A nanobody against a DUF2795 protein

The target is a small DUF2795 domain-containing protein from an Armatimonadota bacterium. Its site is a largely helical surface with nonpolar, polar and charged side chains, bordered by loops.

Target sequence: MGGGFGAFLAHSNIVNFIKDVDFPCSKQDLINHAEDHNAPQKIIEALEKLPDKEYTSIADVTENMVKSKV

Starting nanobody: QVQLVESGGGLVQAGGSLRLSCAASGYVLSIIMMGWFRQAPGKEREGVAAMNLLIDEPLYADSVKGRFTISRDKGKNTVYLQMDSLKPEDTATYYCAALTVLGSGGKFTHWGQGTQVTVSS

All structures and binding outcomes here come from computation, not measurement. Numbering is sequential along each chain, without an antibody scheme. Every mutation is in the nanobody, and each mutant is compared with the reference, the best design so far.

What happens with lysine in place of Leu29, leucine in place of Asn52 and methionine in place of Val101? Predicted affinity decreases sharply, and no reliable pose emerges. In the reference, Leu29 lies against the target's Glu63, Val66 and Lys67, Asn52 hydrogen-bonds to its Ser12 backbone, and Val101 meets its Ala59 and Thr62. Leucine's side chain cannot hydrogen-bond, which may contribute.

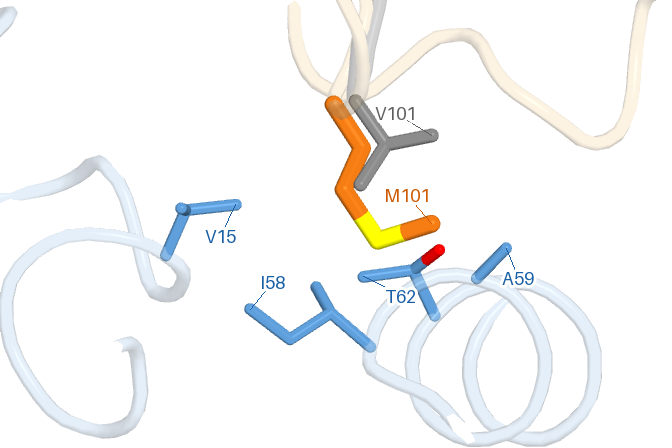
Methionine replacing Val101, overlaid on the reference pose near target Ala59 and Thr62, with the old side chain gray, the new orange and target residues blue. The close-ups each come from a single predicted structure, whose polar contacts are dashed; the text counts only contacts that most of the models share.

How about methionine in place of Leu29, asparagine in place of Leu59 and serine in place of Gly106? Predicted binding is reduced, with the pose uncertain. Leu59 in CDR2 covers the target's Phe5 and Phe8, and small, polar asparagine probably suits those rings less. Methionine keeps position 29 nonpolar, while Gly106 only grazes target Leu9.

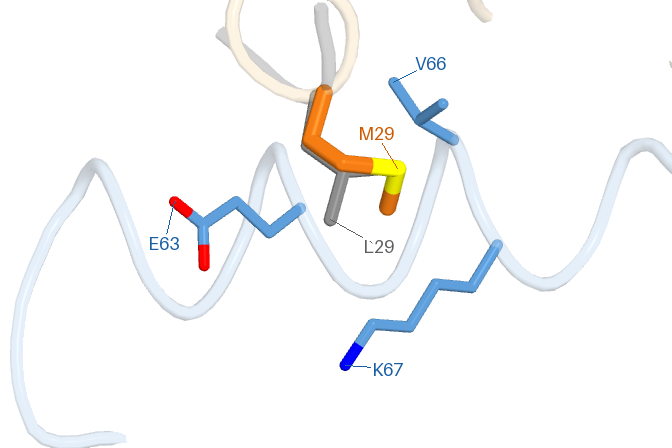
Methionine replacing Leu29, beside target Glu63, Val66 and Lys67.

What follows from lysine in place of both Tyr27 and Met33, with aspartate in place of Ile55? Predicted affinity decreases greatly, and the model cannot place the nanobody. Tyr27 hydrogen-bonds to target Glu63, Met33 rests on target Phe8 and Leu9, and Ile55 on target Lys42 and Ile43. Burying charges against nonpolar groups is a plausible cost.

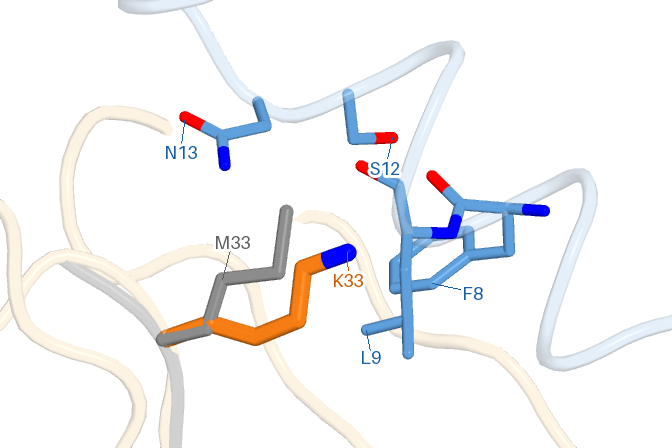
Lysine replacing Met33, overlaid on the reference pose near target Phe8 and Leu9.

What of arginine in place of Tyr27, histidine in place of Ile32 and glutamine in place of Asn52? Predicted binding is reduced, again without a dependable pose. Histidine alters the CDR1 side chain touching target Thr62, and glutamine's extra length may misplace the amide that bonds to target Ser12. Arginine could in principle pair with target Glu63, but nothing confirms it.

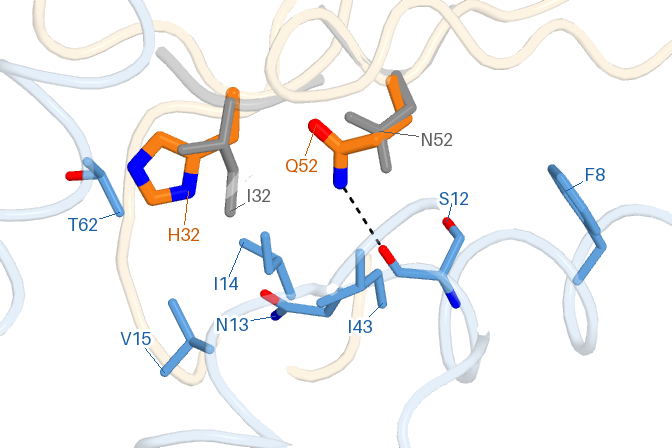
Glutamine replacing Asn52 and histidine replacing Ile32, near target Ser12 and Thr62.

Suppose we put lysine in place of Ile31, valine in place of Ala50 and phenylalanine in place of Leu54? There is a large decrease in predicted affinity, and the binding geometry is unresolved. Ile31 only brushes target Val66, but Ala50 sits against target Phe5, and Leu54 against target Ile14 and Met65. Larger side chains may crowd those two CDR2 contacts.

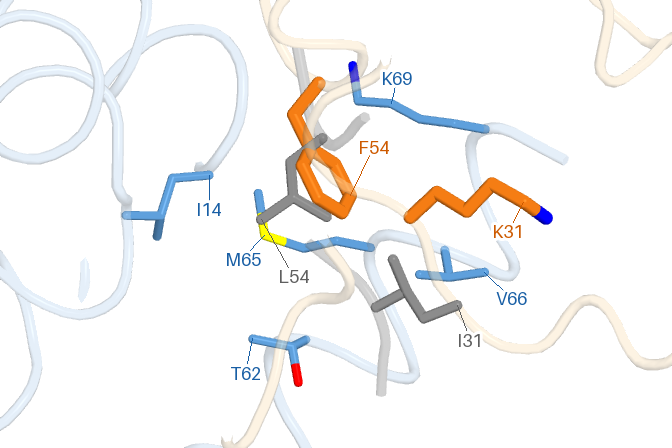
Phenylalanine replacing Leu54 and lysine replacing Ile31, near target Ile14, Met65 and Val66.

What comes of phenylalanine in place of Asn52, proline in place of Asp56 and serine in place of Gly106? Predicted binding is greatly reduced, with no trustworthy pose. The new side chains can make neither Asn52's hydrogen bond to target Ser12 nor Asp56's salt bridge to target Lys69. Proline may also distort CDR2.

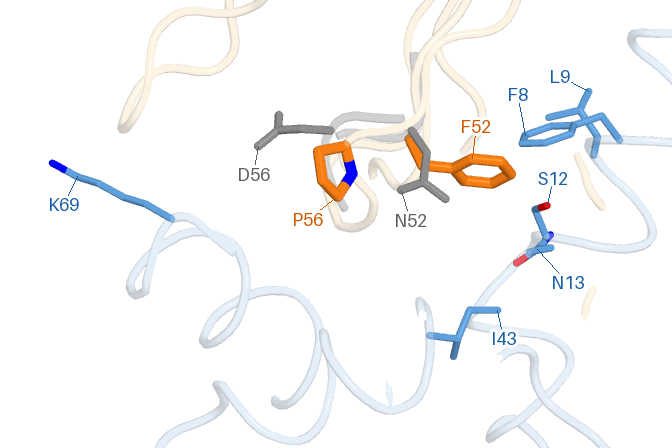
Phenylalanine replacing Asn52 and proline replacing Asp56, near target Ser12 and Lys69.

How does the nanobody fare with leucine in place of Val101 and tyrosine in place of Lys107? Predicted affinity decreases, and the mutant's placement is uncertain. Within CDR3, Val101 touches target Ala59 and Thr62, while Lys107 has no lasting partner. These contacts do not explain the result.

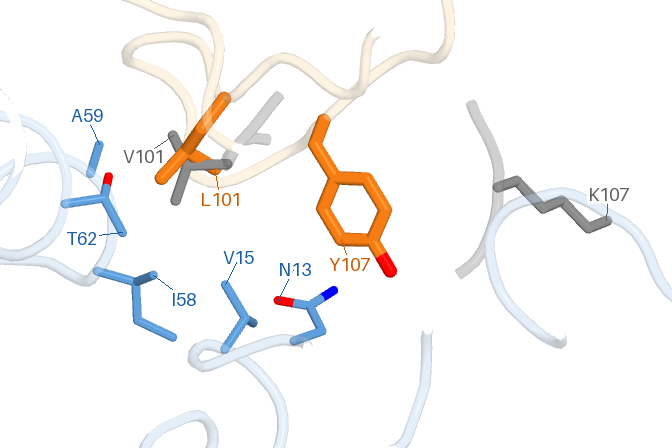
Leucine replacing Val101 and tyrosine replacing Lys107, near target Val15, Ala59 and Thr62.

And histidine in place of Tyr27, asparagine in place of Leu54 and tyrosine in place of Leu59? Predicted binding is much reduced, and no convincing pose appears. Asparagine removes a nonpolar partner for target Ile14 and Met65, tyrosine adds bulk beside target Phe5 and Phe8, and histidine shortens the reach toward target Glu63. Any of these could be responsible.

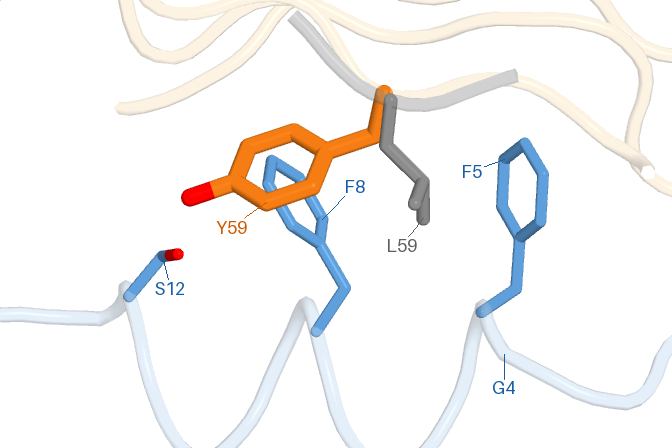
Tyrosine replacing Leu59, overlaid on the reference pose near target Phe5 and Phe8.

What about tryptophan in place of Ile32 and valine in place of Ala50? Predicted affinity decreases steeply, leaving no reliable pose. Both mutations enlarge residues already touching the target, at its Thr62 and Phe5 respectively, so crowding is a reasonable guess. The starting design remains the reference.

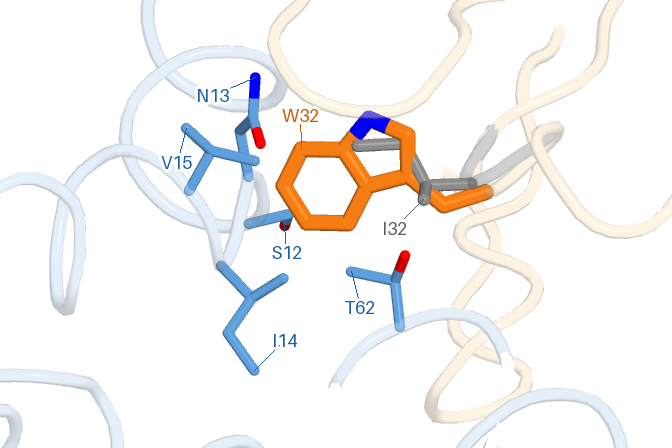
Tryptophan replacing Ile32, overlaid on the reference pose near target Ile14 and Thr62.

What happens with arginine in place of Gly103 and tyrosine in place of Lys107? Predicted affinity increases greatly, and this mutant becomes the reference. Neither CDR3 position had a stable contact before. Now Arg103 forms a salt bridge with target Glu63, and Tyr107 lies against target Val15. The pose shifts, bringing the nanobody's Met33 and Ala97 onto target Phe5 as its Leu59 leaves that ring. Since Tyr107 also appeared in a losing mutant, arginine may be the larger contributor, although it is never tested alone.

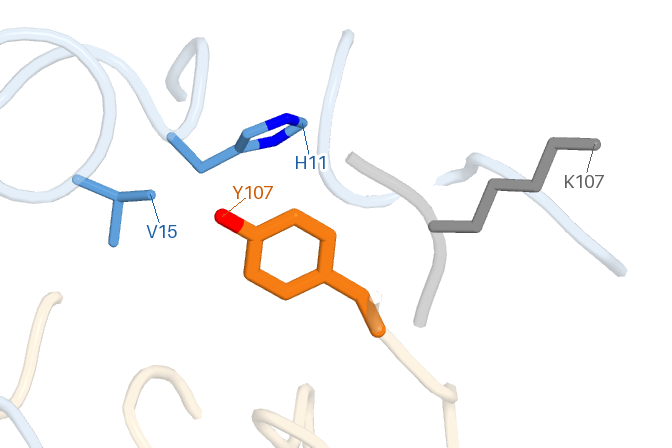
Tyrosine replacing Lys107, near target His11 and Val15, with the earlier nanobody overlaid on the mutant's pose.

How about valine in place of Ile31, leucine in place of Val101 and arginine in place of Gly106? Predicted binding is improved, and all three mutations are carried forward. Leu101 keeps contact with target Ile58 and Thr62 but leaves Ala59. Position 31 still skims target Val66, and Arg106 finds no regular partner. The gain may be indirect: framework Arg45 now hydrogen-bonds to the target's Gly3 backbone, while the nanobody's Leu59 reaches target His11 and its Tyr107 reaches target Leu9. Leu101 belonged to a losing mutant earlier, so context seems to matter.

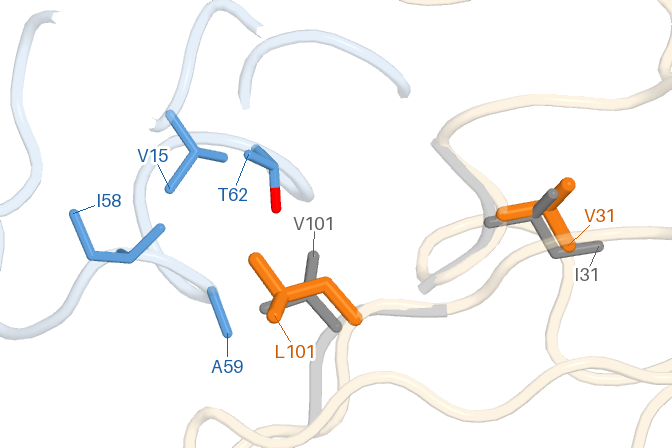
Leucine replacing Val101 and valine replacing Ile31, with target Ile58, Ala59 and Thr62.

What of threonine in place of both Val28 and Asp56, with serine in place of Thr100? Predicted affinity increases, giving a new reference. Thr56 gives up the salt bridge and only grazes target Lys69, position 28 remains marginal to target Val66, and position 100 has no consistent contact. The nanobody's Met33 and Leu59 also release target Phe8 and His11 respectively. The contacts do not explain the gain, but that salt bridge appears dispensable.

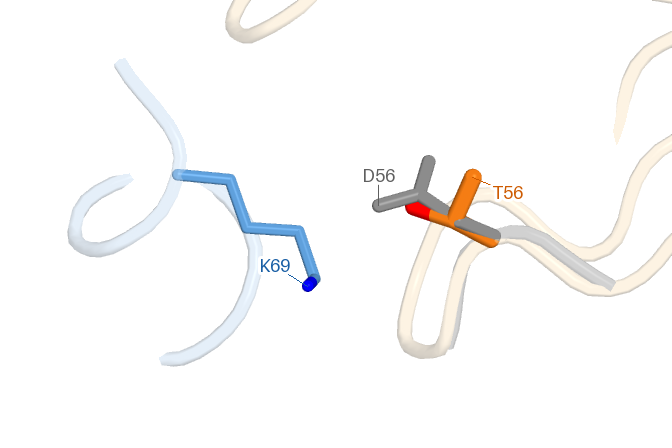
Threonine replacing Asp56, beside target Lys69.

Suppose we put asparagine in place of Leu59, leucine in place of Ala97 and valine in place of Ala98? Predicted binding is sharply reduced, and the pose becomes unreliable. Leu59 had covered target Phe8 and Ser12, while Ala97 lay against target Phe5 and Ala98 at its fringe. Lost nonpolar cover and crowding at the base of CDR3 are both plausible causes.

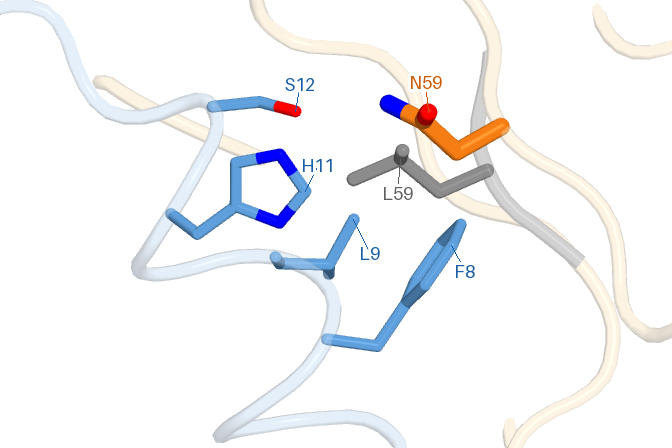
Asparagine replacing Leu59, near target Phe8 and Ser12.

What follows from glycine in place of Arg106, lysine in place of Tyr107 and tyrosine in place of Phe108? Predicted affinity decreases. Lys107 still touches target Leu9 but lacks tyrosine's hydrogen bond to target Asn13, and the nanobody's Asn52 loses a hydrogen bond to target Ser12. Positions 106 and 108 have no lasting contact either way, suggesting that the lost polar interactions matter.

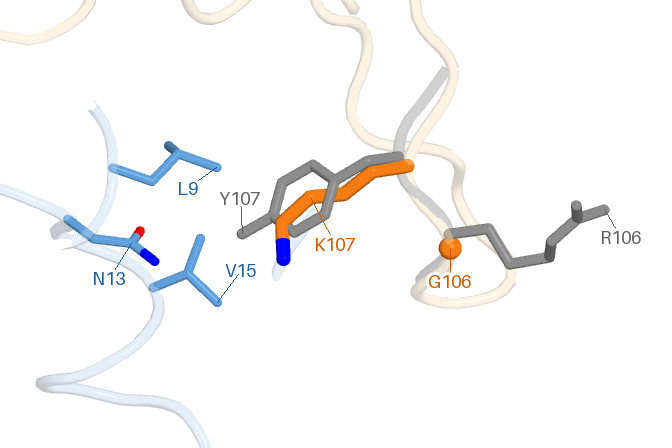
Lysine replacing Tyr107 and glycine replacing Arg106, near target Leu9 and Asn13.

What comes of valine in place of Leu53, isoleucine in place of Leu101 and lysine in place of Leu102? Predicted binding is reduced. Ile101 meets target Val15 instead of Ile58 and Thr62, perhaps because branching nearer the backbone redirects it. Positions 53 and 102 stay peripheral, by target Lys69 and Ala59 respectively.

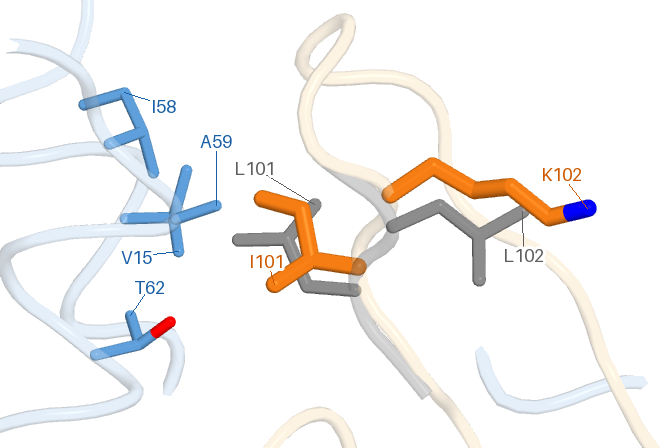
Isoleucine replacing Leu101 and lysine replacing Leu102, near target Val15, Ile58, Ala59 and Thr62.

And valine in place of Leu54, methionine in place of Leu102 and serine in place of Thr109? Predicted affinity decreases. Val54 keeps target Thr62 and Met65 and adds Ile14, but loses the backbone hydrogen bond to target Lys69. Ser109 scarcely reaches target Phe5, which threonine contacted, and Met102 stays peripheral. The nanobody's Leu29, Ala50 and Leu101 also lose contacts, so the smaller side chains may loosen the overall fit.

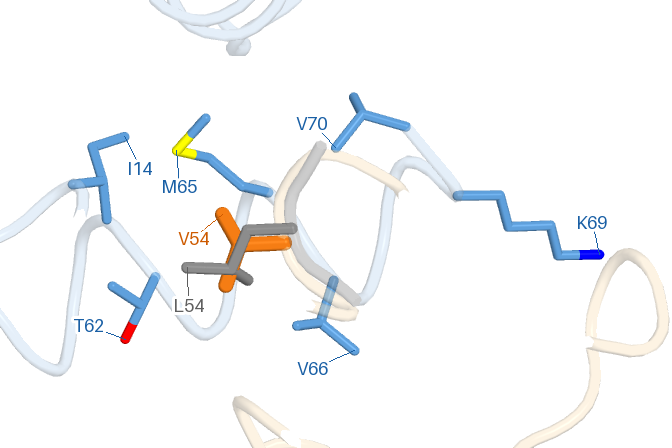
Valine replacing Leu54, near target Ile14, Thr62, Met65 and Lys69.

The best design overall is the mutant carrying Thr28, Val31, Thr56, Ser100, Leu101, Arg103, Arg106 and Tyr107. Its predicted binding is greatly improved over the start, and its interface is modelled with confidence.

Final nanobody: QVQLVESGGGLVQAGGSLRLSCAASGYTLSVIMMGWFRQAPGKEREGVAAMNLLITEPLYADSVKGRFTISRDKGKNTVYLQMDSLKPEDTATYYCAALSLLRSGRYFTHWGQGTQVTVSS

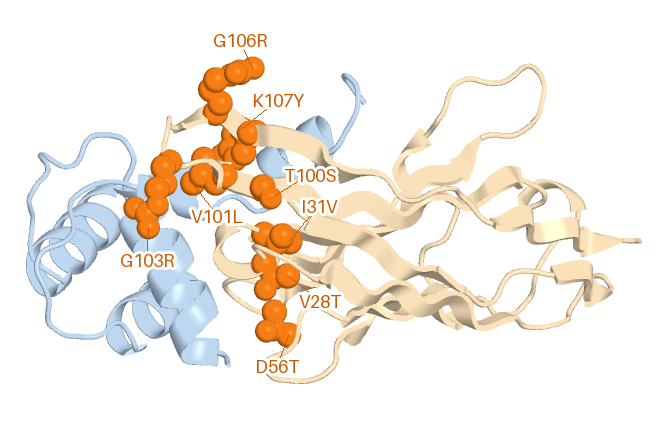
The final complex, with the target pale blue, the nanobody pale orange and side chains differing from the start as orange spheres.

What does this target want from a binder? The predictions favor close, largely nonpolar cover of its Phe5, Phe8 and Leu9, supplied by the nanobody's Met33, Phe37, Leu59, Leu99 and Thr109, with small alanines at 50 and 97. They favor aliphatic side chains at nanobody positions 29, 32, 54 and 101 along the target's helical stretch from Ile58 to Lys67, and Ile55 against its Lys42 and Ile43. The preferred polar partners are Arg103 for target Glu63, Asn52 and Glu57 for target Ser12, and Tyr107 for target Asn13. A salt bridge to target Lys69 seems optional.

The predictions argue against adding charge or polarity at the nonpolar contacts, enlarging positions 32, 50 or 97, and replacing Asn52 or Leu54. Because mutations always come in groups, these preferences are inferences about individual positions.